The target is a glutaredoxin family protein from unclassified Caudoviricetes.

Target sequence: MITIYGKTNCPSCVTAKALLDSKSIGYEYKQLDKDYTVDDLMTVFMEHGVNPRAGLPLVVEDGNVLTLEELKTL

Starting binder: GEEEELERYLRFIKAMLEAATEREKRLIKIVVNRILKENPGISAKTALRAIIYFIFDMFFDAEEIEKLSDEEAIERLERMFREAIRAVQ

Structure prediction before any mutation:
Amino acid sequence: MITIYGKTNCPSCVTAKALLDSKSIGYEYKQLDKDYTVDDLMTVFMEHGVNPRAGLPLVVEDGNVLTLEELKTL
Amino acid sequence: GEEEELERYLRFIKAMLEAATEREKRLIKIVVNRILKENPGISAKTALRAIIYFIFDMFFDAEEIEKLSDEEAIERLERMFREAIRAVQ
Repeated sequence: MITIYGKTNCPSCVTAKALLDSKSIGYEYKQLDKDYTVDDLMTVFMEHGVNPRAGLPLVVEDGNVLTLEELKTL
Repeated sequence: GEEEELERYLRFIKAMLEAATEREKRLIKIVVNRILKENPGISAKTALRAIIYFIFDMFFDAEEIEKLSDEEAIERLERMFREAIRAVQ
């Protein structure tokens, strides 16, 4: 199960979705302030030990954070 | 309880500040102090949640902010923090 945490006005979020769509890989897309809160975002960053400066999108597959480069090789 | 929740927010903000540049830390302090004065009734929980939201947005916009003078950056960051306060309520 792949989850993309994104926000509005986020070109990299669009890129992440497009990469997975092009490979016909299923994912859940969650949008900040619609599907999750800043509290949820903080929790996900803390649980995965992600550098806060990495920002969005945050892509999680089965408890592992994936970079955009890793998405390209799926 | 609430005390543990606030400590969690503060711990994360500390991590965010450790990841920020010296310029960013300085600008955050200026903006947060100014805008919180405009919101004297704001709860500690709301303020900390807004700060976290704001710093995430600042990081996303970091390349654009680096191109701005301090004065221009402060104006942009002030708008971002005001929006963050609204978003977390």

All structures and binding outcomes here are computed predictions, not measurements.

## Tryptophan at 56

Each mutant is compared with the reference, the best design so far, initially the starting binder. Binder Phe56 rests against target Leu41 and Phe45. Does Phe56Trp reduce affinity?

Yes, predicted affinity falls sharply. Tryptophan keeps both contacts, adds target Val38 and hydrogen-bonds to the Pro52 backbone, but binder Arg49 stops leaning on target Asp39. The larger ring may fit awkwardly.

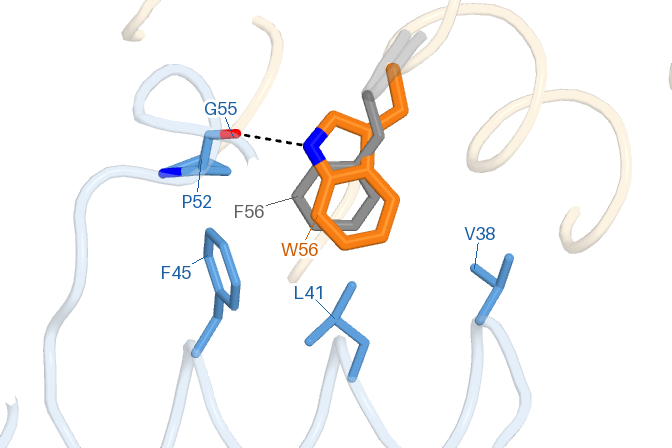
Phe56Trp, with the old side chain gray, the new one orange, and target residues including Leu41 and Phe45 blue. Here and below, any dashes link polar atoms that lie close in one sampled model; the description keeps to bonds found in a majority of the models.

## Positions 12 and 65

Binder Phe12 touches target Met42, Phe45, Met46 and Pro52, while Ile65 has no lasting contact. Would Phe12Gln with Ile65Val be a gain or a loss?

Neither, by prediction, so the reference stays. Gln12 keeps both methionines and hydrogen-bonds to target Thr43 and the Asp39 backbone, perhaps offsetting hydrogen bonds lost by binder Arg8 and Tyr9. Val65 makes no lasting contact either.

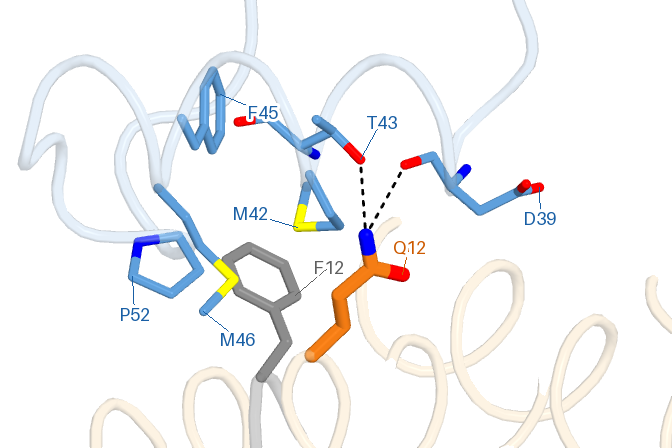
Phe12Gln with target Asp39, Met42, Thr43 and Met46.

## Positions 19 and 49

Binder Ala19 grazes target Asn51 and Arg53. Binder Arg49 lies against target Val38 and salt-bridges to Asp39. Does Ala19Met with Arg49Asp weaken binding?

Yes, greatly, in the model. Met19 settles against target Asn51, Pro52 and Arg53, but Asp49 only brushes Val38. Replacing a salt bridge with a like charge near Asp39 is the likely cost, though neither change is tested alone.

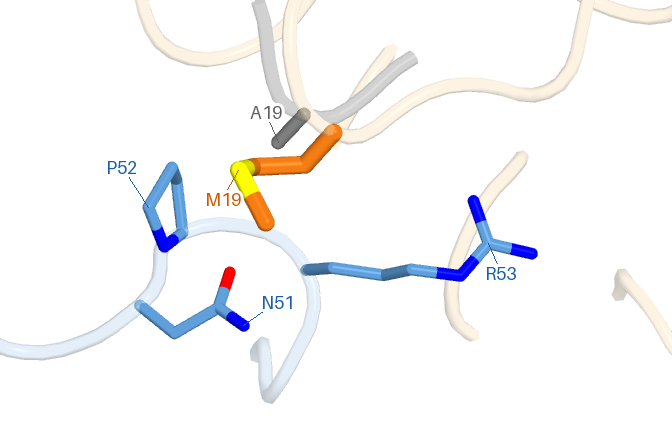
Ala19Met with target Asn51, Pro52 and Arg53.

## Valine at 56

Phe56Val shrinks the binder side chain that meets target Leu41 and Phe45. Is there any binding benefit?

None, it is a large predicted liability. Valine reaches only Leu41, and a new salt bridge from binder Asp57 to target Lys7 does not compensate. Valine is probably too short to fill this hydrophobic site.

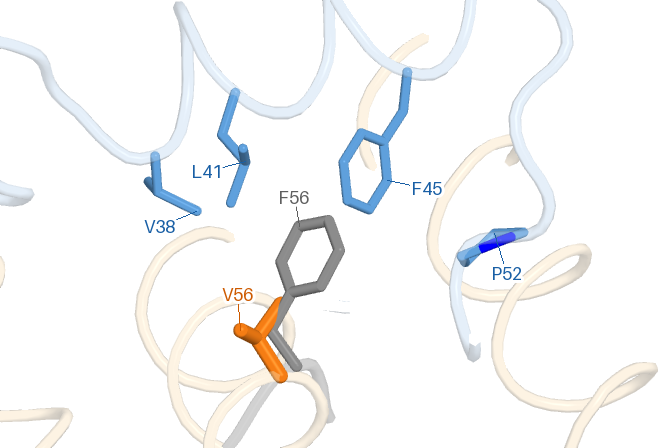
Phe56Val with target Leu41 and Phe45.

## Positions 21 and 53

Binder Thr21 skims target Arg53. Binder Tyr53 touches target Leu32, Asp33 and Val38, hydrogen-bonding to Asp33. Does Thr21Glu with Tyr53Ile help, hurt or do nothing?

It hurts predicted binding badly. Glu21 gains a salt bridge to target Arg53, but Ile53 retains only Val38. Leaving Asp33 without a polar partner may be the problem, though the two effects cannot be separated.

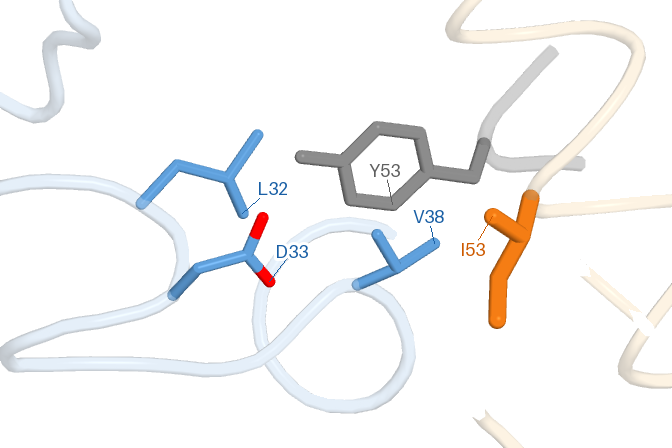
Tyr53Ile with target Leu32, Asp33 and Val38.

## Glutamine at 12

Now Phe12Gln comes alone, removing the binder ring that touches target Met42, Phe45, Met46 and Pro52. Does it reduce affinity?

No, predicted affinity seems steady, and the reference stays. The hydrogen bonds to target Thr43 and Asp39 reappear, while binder Met16, Ala19 and Ile52 gain contacts. This looks like an even trade, with Ile65Val contributing little earlier.

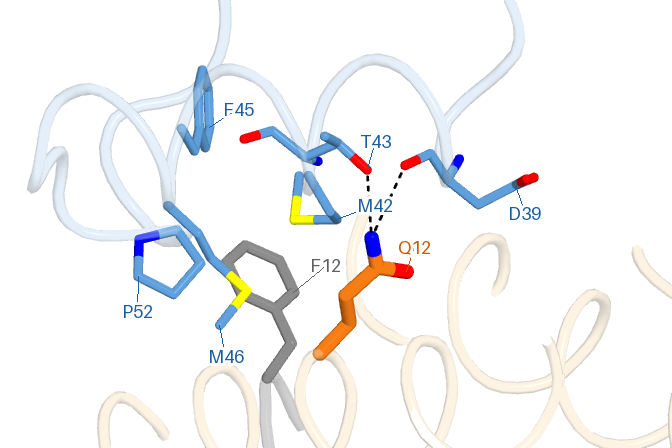
Phe12Gln with target Asp39, Met42, Thr43 and Met46.

## Positions 60 and 87

Binder Phe60 sits against target Cys10, and Ala87 has no stable contact. Would Phe60Glu with Ala87Phe be a gain or a loss?

A predicted loss. Glu60 hydrogen-bonds to target Ser12 and Phe87 meets Asn9, but the binder shifts, breaking hydrogen bonds from its Arg8 and Tyr9. Either change could be drawing it into a poorer position.

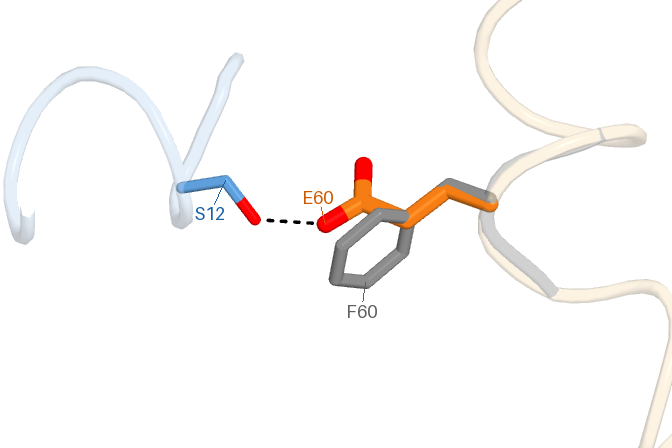
Phe60Glu with target Ser12, the old binder overlaid on the new pose.

## Positions 9 and 60

Binder Tyr9 hydrogen-bonds to target Asp39 and touches Met42, while Phe60 touches Cys10. Does Tyr9Glu with Phe60Met weaken binding?

Yes, the model says it does. The binder moves, placing Met60 against target Gly55 and Leu56 and leaving Glu9 only grazing Val38. An acid near Asp39 may be unwelcome, but both changes remain suspects.

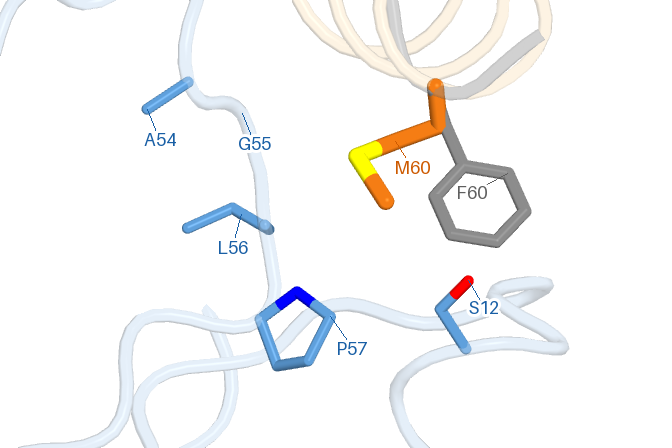
Phe60Met with target Gly55 and Leu56, the old binder overlaid on the new pose.

## Methionine at 56

Phe56Met puts a flexible chain in place of the binder ring against target Leu41 and Phe45. Any benefit?

None, and the predicted penalty is large. Like valine, methionine keeps Leu41 and loses Phe45. Being hydrophobic is apparently not enough, and the ring's shape probably matters.

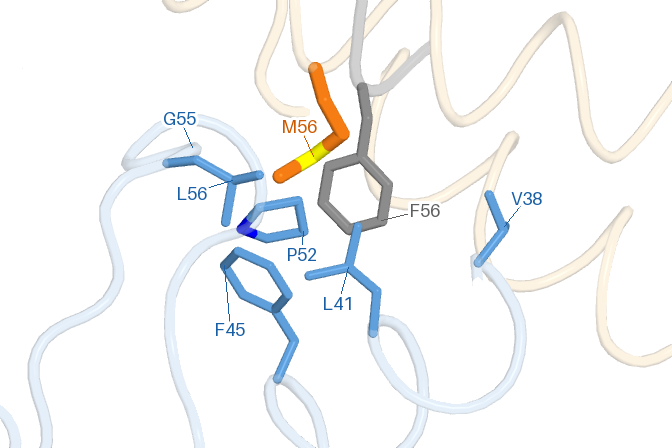
Phe56Met with target Leu41 and Phe45.

## Aspartate at 24

Binder Glu24 forms a salt bridge with target Arg53. Is Glu24Asp helpful, harmful or neutral?

Harmful, by prediction. The salt bridge survives, so the contacts do not explain the result. Aspartate's shorter reach or lower helix propensity might contribute.

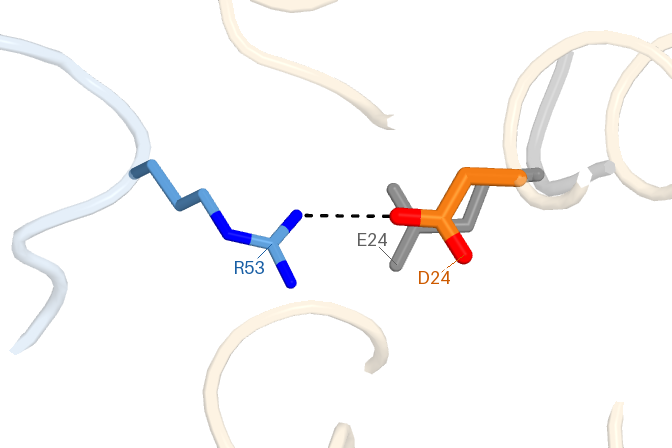
Glu24Asp with target Arg53.

## Positions 11 and 24

Binder Arg11 lightly touches target Met46, and Glu24 pairs with target Arg53. Does Arg11Lys with Glu24Ile reduce affinity?

Yes, predicted affinity drops steeply. The model cannot place this mutant reliably, so its contacts are unknown. Isoleucine cannot form the salt bridge, a plausible cause, although Arg11Lys may contribute.

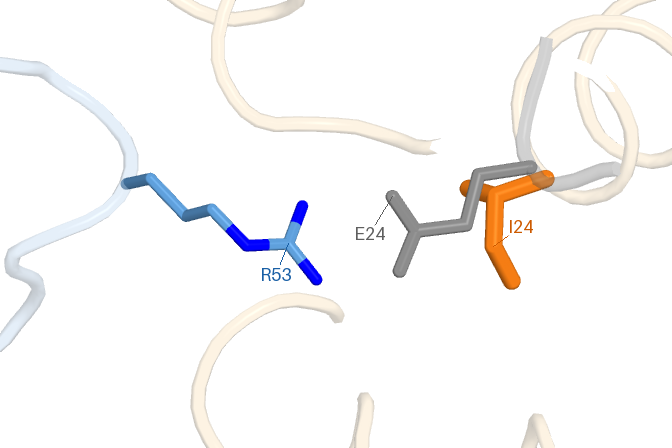
Glu24Ile with target Arg53, the mutant overlaid on the earlier design's pose.

## Tyrosine at 12

Phe12Tyr adds a hydroxyl to the binder ring among target Met42, Phe45, Met46 and Pro52. Gain or loss?

A large predicted loss. Tyrosine hydrogen-bonds to target Thr43, which binder Arg8 releases, and leaves Phe45 and Pro52. Glutamine does the same without penalty, so the difference may be that the rigid ring fits less well and misses the Asp39 backbone.

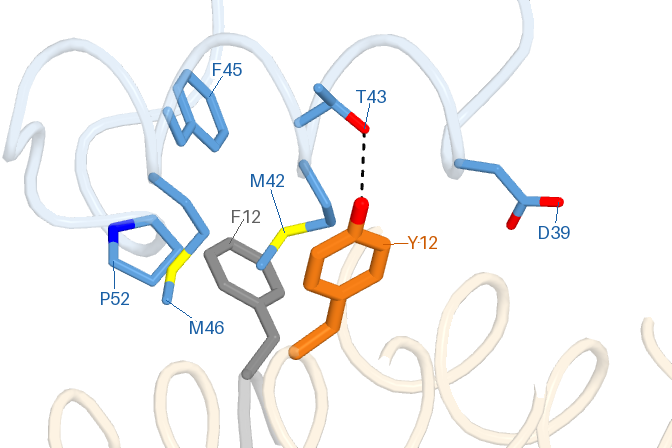
Phe12Tyr with target Met42, Thr43, Phe45 and Pro52.

## Arginine at 53

Binder Tyr53 lies along target Leu32 and Val38 and hydrogen-bonds to Asp33. Does Tyr53Arg weaken binding?

No, it strengthens predicted binding, and this mutant becomes the reference. Arginine keeps Leu32 and forms a salt bridge with Asp33, while binder Phe56 gains target Gly55. A long side chain with a positive tip likely suits this mix of hydrophobic surface and acid.

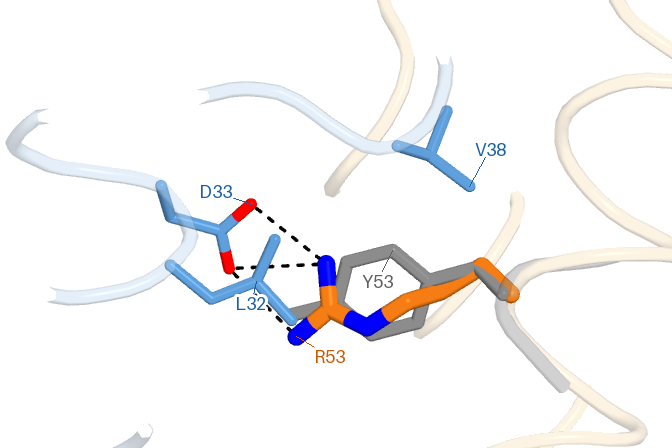
Tyr53Arg with target Leu32, Asp33 and Val38.

## Tryptophan at 56 again

In the new reference, binder Phe56 contacts target Leu41, Phe45 and Gly55. Is there any benefit from Phe56Trp now?

None, it remains a predicted liability. Tryptophan picks up target Leu32 and Leu56 but loses Gly55. Again, extra bulk seems to bring more contact without a better fit.

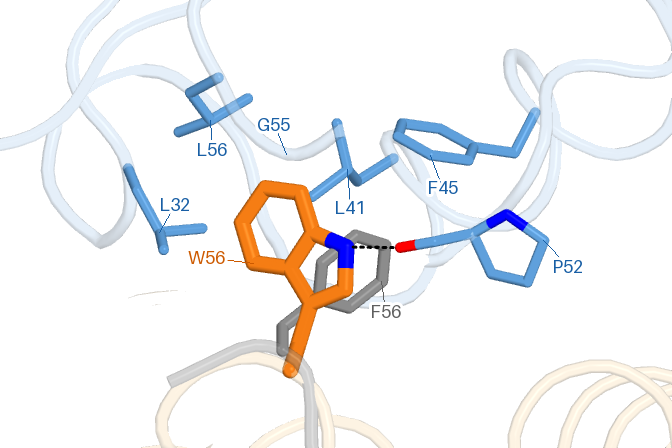
Phe56Trp with target Leu32, Leu41, Phe45 and Leu56.

## Histidine at 60

Binder Phe60 now touches target Lys7 as well as Cys10. Does Phe60His help, hurt or do nothing?

It is neutral in the model and is not kept. Histidine hydrogen-bonds to Lys7, perhaps making up for the lost hydrophobic contact. This position can apparently accept a polar residue.

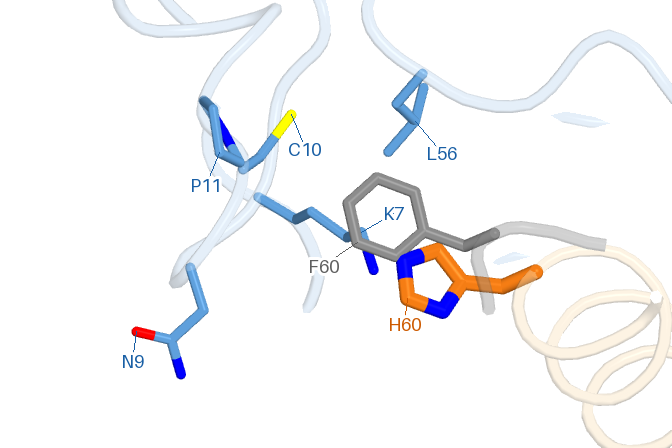
Phe60His with target Lys7 and Cys10.

## Positions 53 and 60

Binder Arg53 touches target Leu32 and pairs with Asp33, while Phe60 meets Lys7 and Cys10. Does Arg53Tyr with Phe60Leu reduce affinity?

Yes, predicted affinity falls a long way. Tyr53 returns to a hydrogen bond with Asp33, and Leu60 keeps only Lys7. Undoing the earlier gain probably explains part of the drop, and leucine may add to it.

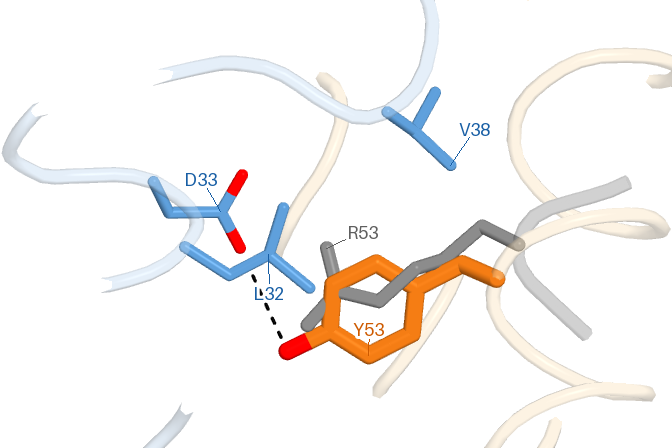
Arg53Tyr with target Leu32, Asp33 and Val38.

## Positions 12 and 60

Binder Phe12 contacts target Met42, Phe45, Met46 and Pro52, and Phe60 contacts Lys7 and Cys10. Would Phe12Gln with Phe60Glu be a gain or a loss?

A predicted gain, and both changes are kept. Gln12 again hydrogen-bonds to target Thr43 and the Asp39 backbone. Glu60 forms a salt bridge with Lys7, unlike in the earlier mutant with Ala87Phe. That bridge is a plausible source of the gain, but neither change is tested alone on this reference.

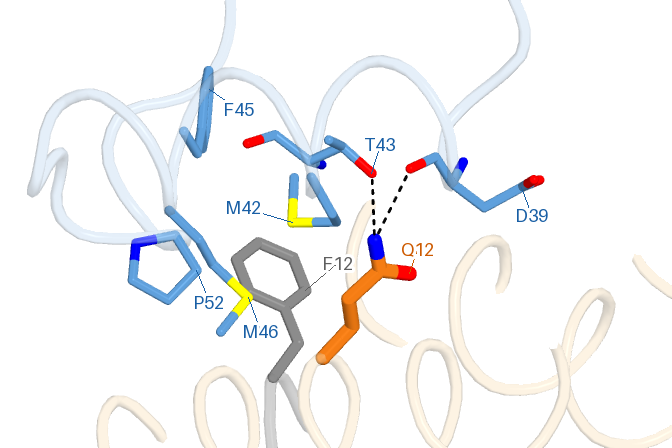
Phe12Gln with target Asp39, Met42, Thr43 and Met46.

## What the target wants

The best design carries Phe12Gln, Tyr53Arg and Phe60Glu. It is predicted to bind better than the starting binder, with a confidently modelled interface.

Final binder: GEEEELERYLRQIKAMLEAATEREKRLIKIVVNRILKENPGISAKTALRAIIRFIFDMFEDAEEIEKLSDEEAIERLERMFREAIRAVQ

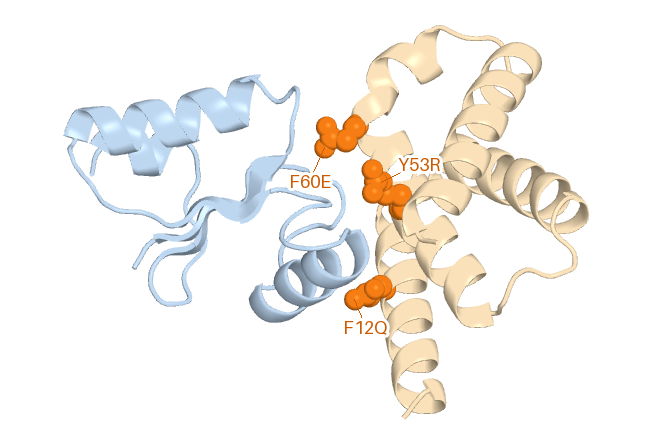
The final complex, with the target pale blue, the binder pale orange and the changed side chains as orange spheres.

The predictions favor a hydrophobic center surrounded by complementary charges. Binder Phe56 fills that center, finally contacting target Val38, Leu41, Met42, Gly55 and Leu56. Binder Met16, Ala19, Ile52 and Phe59 extend the contact across target Val38, Met42 and Pro52.

Around it, they favor binder Arg53 facing target Asp33, the best-supported improvement, and binder Glu24 facing target Arg53. Binder Arg49 with target Asp39 and binder Glu60 with target Lys7 complete the pattern, though the evidence for both comes from paired changes. Binder position 12 accepts phenylalanine or glutamine against target Met42 and Met46.

On the binder, the predictions argue against tryptophan, valine or methionine at 56, tyrosine at 12 and aspartate at 24. Less certainly, they discourage acids at 9 or 49, near target Asp39, and isoleucine at 24 or 53, where the target offers a charged partner.